Client: The target is a PEP-utilizing enzyme from Campylobacter jejuni, possibly a single domain of it: CNAVEIFYFYNHSIIPNFITQKSITAFTAKENDKDLEGKIVLIYAADPGYDYLFTKNIAGLITCYGGANSHMAIRASELGMPAVIGVGEENFEKYLKAKKINIECESEQIFCL

The starting binder is a nanobody: QVQLQESGGGLVQAGGSLRLSCAASGNIFRVVPMGWYRQAPGKEREFVASISSRGTINYADSVKGRFTISRDNAKNTVYLQMNSLKPEDTAVYYCAVVALLDPSGENARKYWGQGTQVTVSS

How does it sit?

Consultant: All structures and binding effects here are model predictions, untested by any assay. Numbering runs sequentially along each chain. CDR1 lies against target Y44, Y65 and E89, and CDR2 meets the target's helical E89 and E93. CDR3 covers target loop residues Y44 and Y65 to G67 and reaches E31, while framework Y37 and F47 contact target N32. Each variant is compared with the incumbent, the best design so far.

Client: What about R54->K with P103->F? In CDR2, R54 rests against target E93, while P103 in CDR3 has no steady contact.

Consultant: The variant is predicted to bind much worse, with no reliable pose. Lysine keeps the charge and phenylalanine may disturb the loop's shape, but either could be responsible.

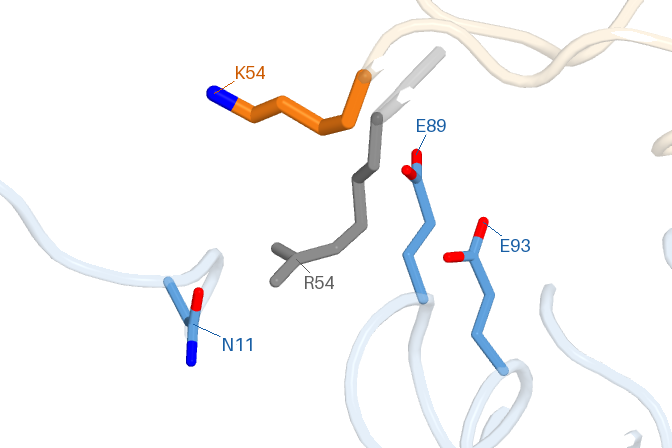
R54->K overlaid on the incumbent's pose, with the old side chain gray, the new one orange, and target N11, E89 and E93 blue. Each close-up shows one of several predicted models, with close polar atoms joined by dashes; a bond that most other predictions lack is treated as absent in the text.

Client: And E106->D with R109->D in CDR3? E106 lies against target G67, and R109 grazes target A45 and D47.

Consultant: Predicted affinity decreases sharply, and the placement becomes uncertain. Added negative charge near target D47 may be unwelcome, though the mutations aren't separated.

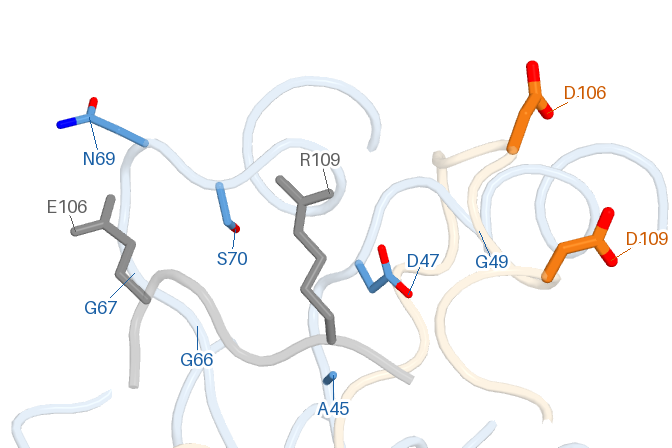
E106->D and R109->D overlaid on the incumbent's pose, near target D47, G66 and G67.

Client: R30->V? This CDR1 arginine hydrogen-bonds to target Y65 and forms a salt bridge with target E89.

Consultant: It scores below the incumbent, without a dependable pose. Valine's short, uncharged side chain can supply neither interaction, which probably explains the drop.

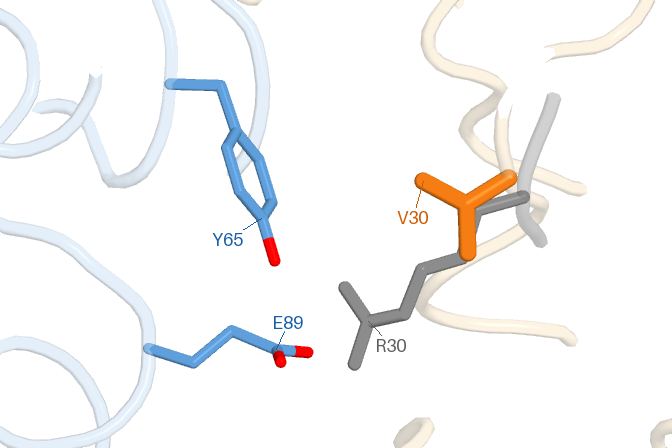
R30->V beside target Y65 and E89.

Client: P33->L with T56->D? P33 in CDR1 touches target Y44, and T56 in CDR2 hydrogen-bonds to target E93.

Consultant: The pair is predicted to be beneficial and becomes the incumbent. L33 still meets Y44, while D56 only brushes target Y44, E93 and L96. Binder R109 gains contact with target P48, and binder R30 loses its hydrogen bond to target Y65. Leucine may cover the tyrosine ring better, but neither mutation can be credited alone.

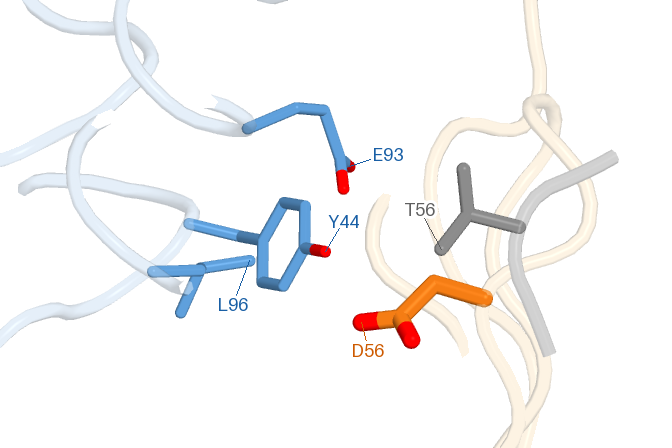
T56->D with target Y44, E93 and L96.

Client: R30->E with R54->G? These arginines form a salt bridge with target E89 and rest against target E93, respectively.

Consultant: This is a far poorer predicted binder, with no settled pose. Glutamate would face a like charge and glycine removes a whole side chain, so both plausibly hurt.

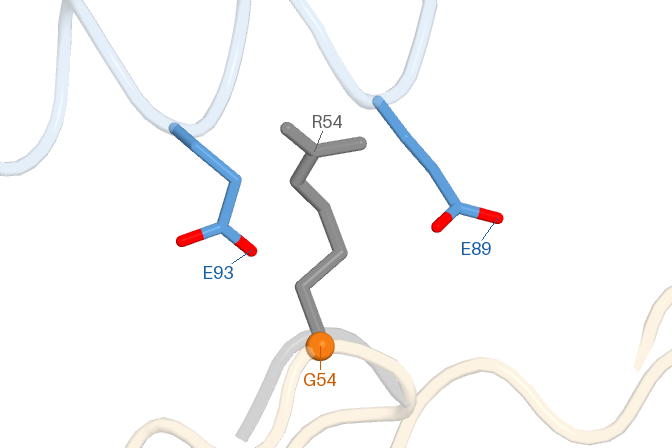
R54->G overlaid on the incumbent's pose, beside target E89 and E93.

Client: S53->N with R109->Y? S53 in CDR2 hydrogen-bonds to target E89, and R109 lies against target P48.

Consultant: The variant scores far below the incumbent and cannot be placed reliably. Losing a positive charge near target D47 might matter, but the asparagine could equally be responsible.

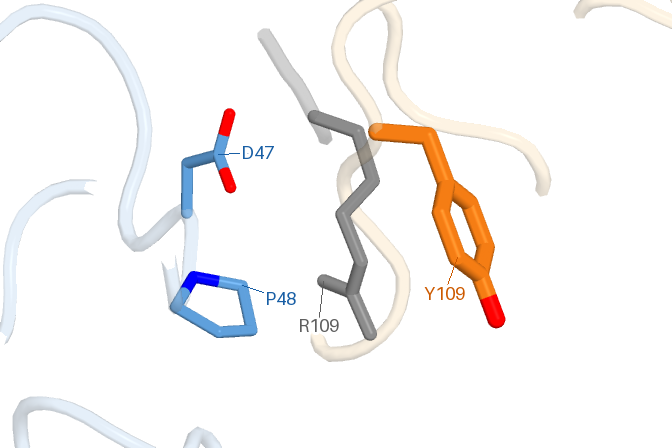
R109->Y near target D47 and P48.

Client: V98->Y? That CDR3 valine sits against target Y44.

Consultant: It is predicted to be strongly deleterious, leaving no trustworthy pose. An aromatic ring is probably too large for the space valine fills.

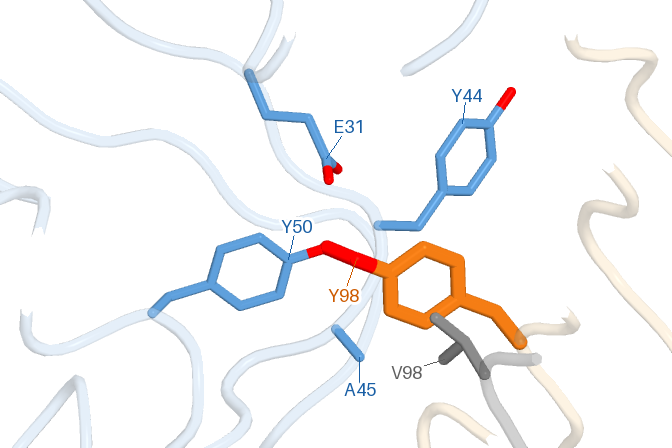
V98->Y among target E31, Y44, A45 and Y50.

Client: L33->E with L100->Y? L33 touches target Y44, and L100 in CDR3 touches target Y65.

Consultant: Predicted affinity decreases steeply, and no clear pose emerges. Both nonpolar contacts change together, one to a charge and one to a bulky ring, so either could spoil the fit.

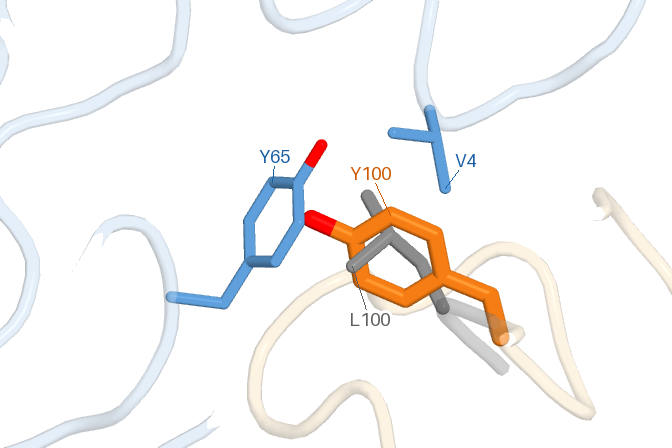
L100->Y near target V4 and Y65.

Client: S53->R by itself, replacing the serine that hydrogen-bonds to target E89?

Consultant: It is predicted to bind better and is carried forward. R53 forms a salt bridge with E89, and binder R30 regains its hydrogen bond to target Y65. A long, positive side chain likely complements this acidic helix better than a small hydroxyl.

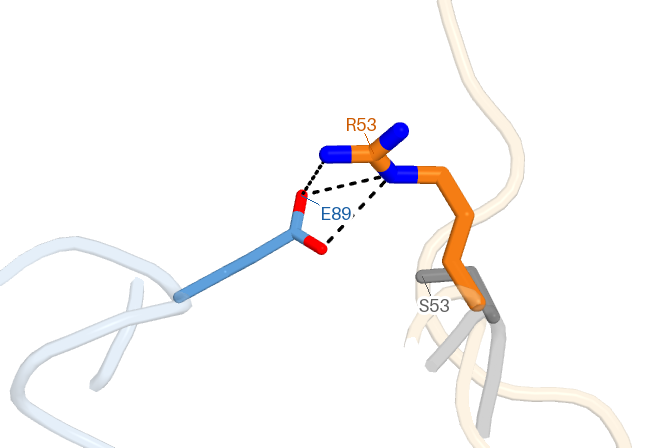
S53->R beside target E89.

Client: L33->I with G105->Q? L33 contacts target Y44, and G105 in CDR3 makes a backbone-to-backbone hydrogen bond with target G66.

Consultant: The pair scores well below the incumbent, with its pose unresolved. Such a close backbone approach may leave no room for glutamine, although isoleucine's different branching could also contribute.

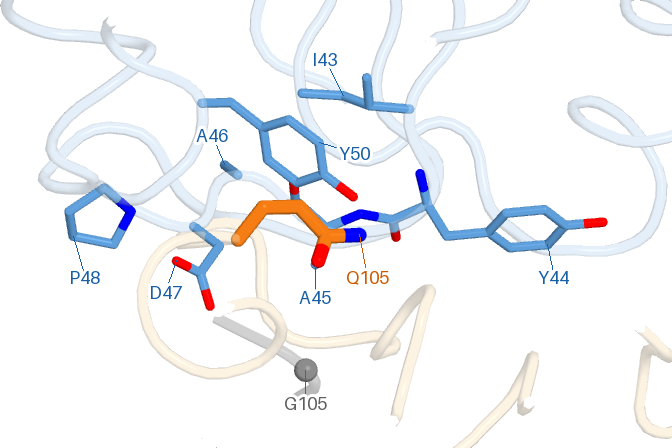
G105->Q overlaid on the incumbent's pose, near target Y44, A46, D47 and P48.

Client: L100->R, where the leucine lies against target Y65?

Consultant: It is a much poorer predicted binder. R100 keeps that contact and even hydrogen-bonds to Y65. However, binder R30 loses its bonds to target Y65 and E89, and binder R54 loses contact with E89. The new arginine seems to unsettle its neighbours, costing more than it adds.

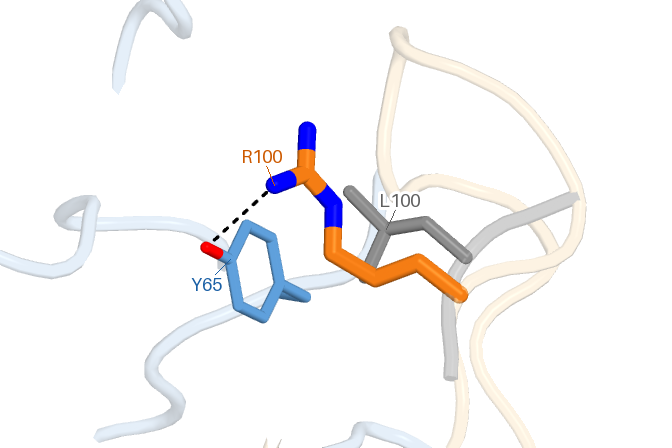
L100->R beside target Y65.

Client: G105->P, at the glycine whose backbone bonds to target G66?

Consultant: It is predicted to bind far worse, and the pose is uncertain. Proline has no amide hydrogen and restricts backbone angles. Like the glutamine variant, this suggests the loop needs glycine's small size or flexibility.

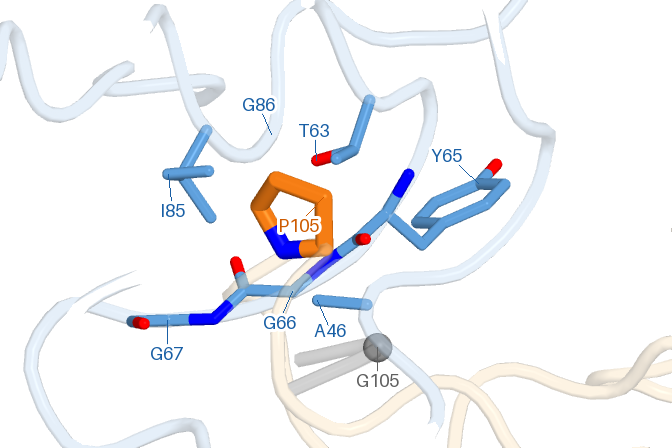
G105->P overlaid on the incumbent's pose, near target Y65, G66 and G67.

Client: V98->L, again changing the valine against target Y44?

Consultant: Predicted affinity decreases greatly, with no convincing pose. Leucine is also nonpolar but longer and differently branched, so shape appears to matter here.

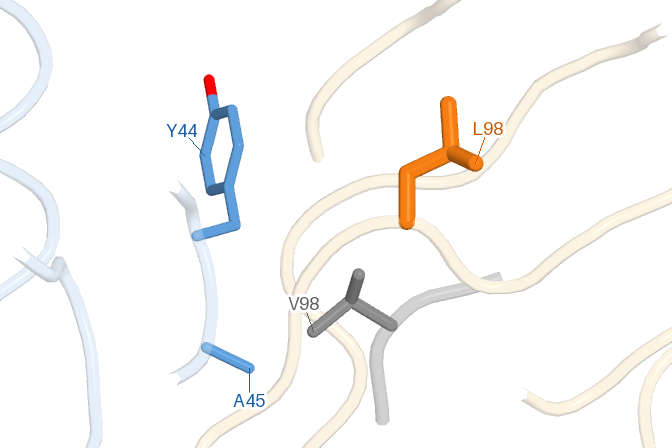
V98->L overlaid on the incumbent's pose, beside target Y44 and A45.

Client: R54->Y with K110->P? R54 now lies against target E89 and E93, forming a salt bridge with the latter. K110 in CDR3 has a salt bridge to target E31 and a backbone hydrogen bond to target D47.

Consultant: The combination is predicted to be highly deleterious and lacks a reliable pose. Both positive charges go, and proline may distort the backbone, but their shares are unclear.

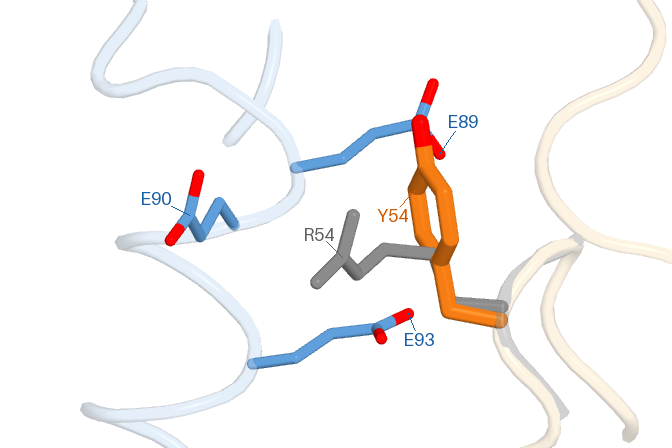
R54->Y overlaid on the incumbent's pose, near target E89, E90 and E93.

Client: And R54->Y alone, at that same contact with target E89 and E93?

Consultant: It scores far below the incumbent, so tyrosine suffices for a large predicted loss. Y54 touches both glutamates and hydrogen-bonds to E89, and binder A108 gains contact with target Y65. Yet binder R53 loses its salt bridge to E89, R30 its bond to Y65, and E106 its contact with target G66. The rigid ring may displace the surrounding network.

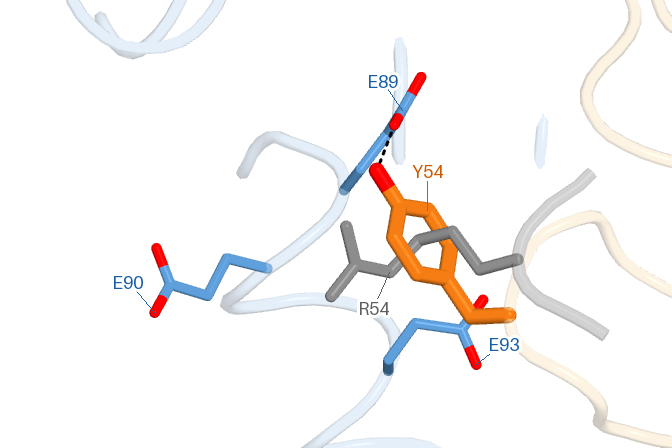
R54->Y with target E89, E90 and E93.

Client: A108->M? This CDR3 alanine only skims target A45, D47 and Y65.

Consultant: The variant is predicted to bind much worse and has no dependable placement. Light contact need not mean spare room, and methionine probably crowds the target's loops.

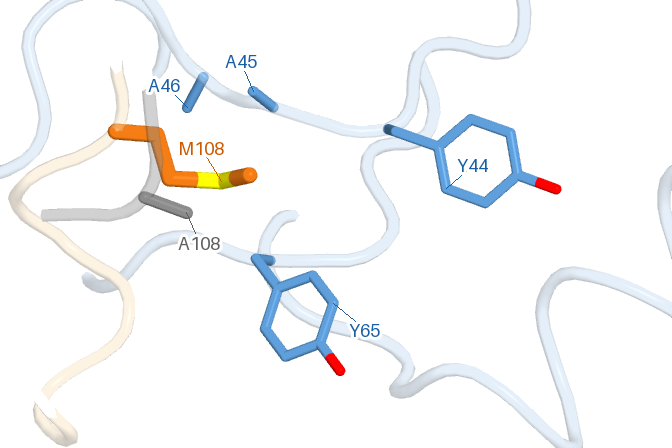
A108->M among target Y44, A45, A46 and Y65.

Client: R54->L, replacing the arginine that touches target E89 and forms a salt bridge with target E93?

Consultant: Predicted affinity increases, making this the incumbent. L54 rests against both glutamates without the salt bridge, so the charge is dispensable. Leucine may fit along their hydrocarbon portions without disturbing the neighbouring bonds as tyrosine does.

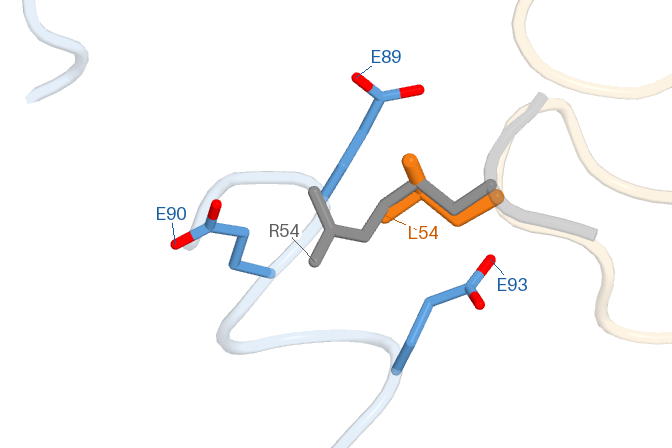
R54->L with target E89, E90 and E93.

Client: V98->N, at the valine touching target Y44?

Consultant: It is a far poorer predicted binder. N98 barely reaches target Y44, A45 and Y50, and binder R109 loses contact with target P48. Given tyrosine and leucine too, this site seems to need a side chain both compact and nonpolar.

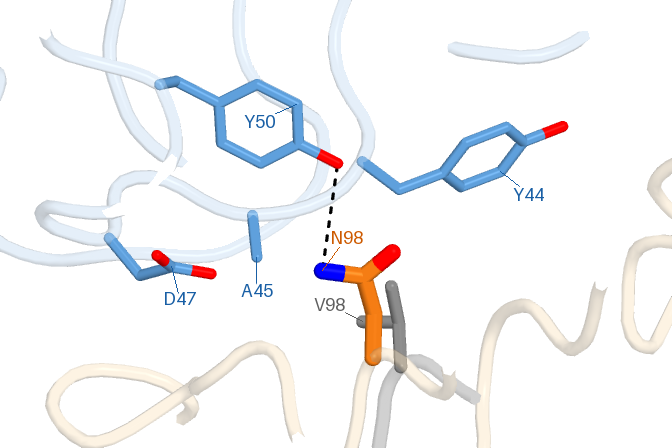
V98->N among target Y44, A45, D47 and Y50.

Client: Which design is best overall?

Consultant: The one carrying P33->L, T56->D, S53->R and R54->L. It is predicted to bind far better than the start, with a confidently modelled interface: QVQLQESGGGLVQAGGSLRLSCAASGNIFRVVLMGWYRQAPGKEREFVASISRLGDINYADSVKGRFTISRDNAKNTVYLQMNSLKPEDTAVYYCAVVALLDPSGENARKYWGQGTQVTVSS

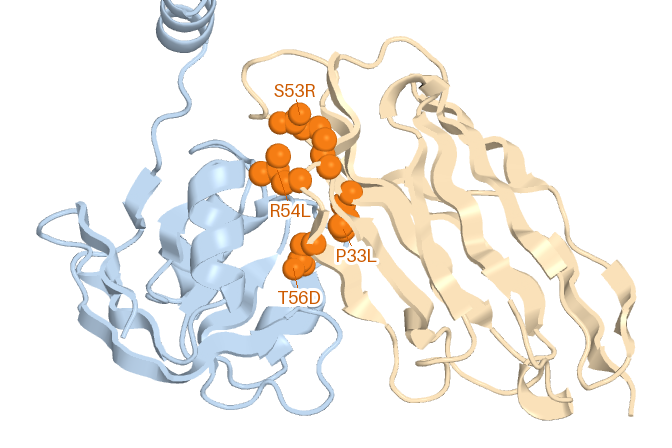
The final complex, with the target pale blue, the binder pale orange, and side chains that differ from the start as orange spheres.

Client: So what does this target want from a binder?

Consultant: The predictions favor positive side chains at binder positions 30 and 53 to pair with target E89, and leucine at 54 against E89 and E93. They favor well-fitted nonpolar contacts on the target's tyrosines: binder V32, L33 and V98 on Y44, and V32 and L100 on Y65. Position 105 does best as glycine, bonded to target G66, and 108 as a small alanine.

The best design also keeps binder K110 paired with target E31, R109 against target P48, Y37 and F47 against target N32, and N58 bonded to target K30, though no variant isolates these.

The predictions disfavor extra bulk at 98 and 108, a polar residue at 98, proline at 105 and removal of R30. They also disfavor arginine at 100 and tyrosine at 54, whose new hydrogen bonds come at the expense of the network around target Y65 and E89.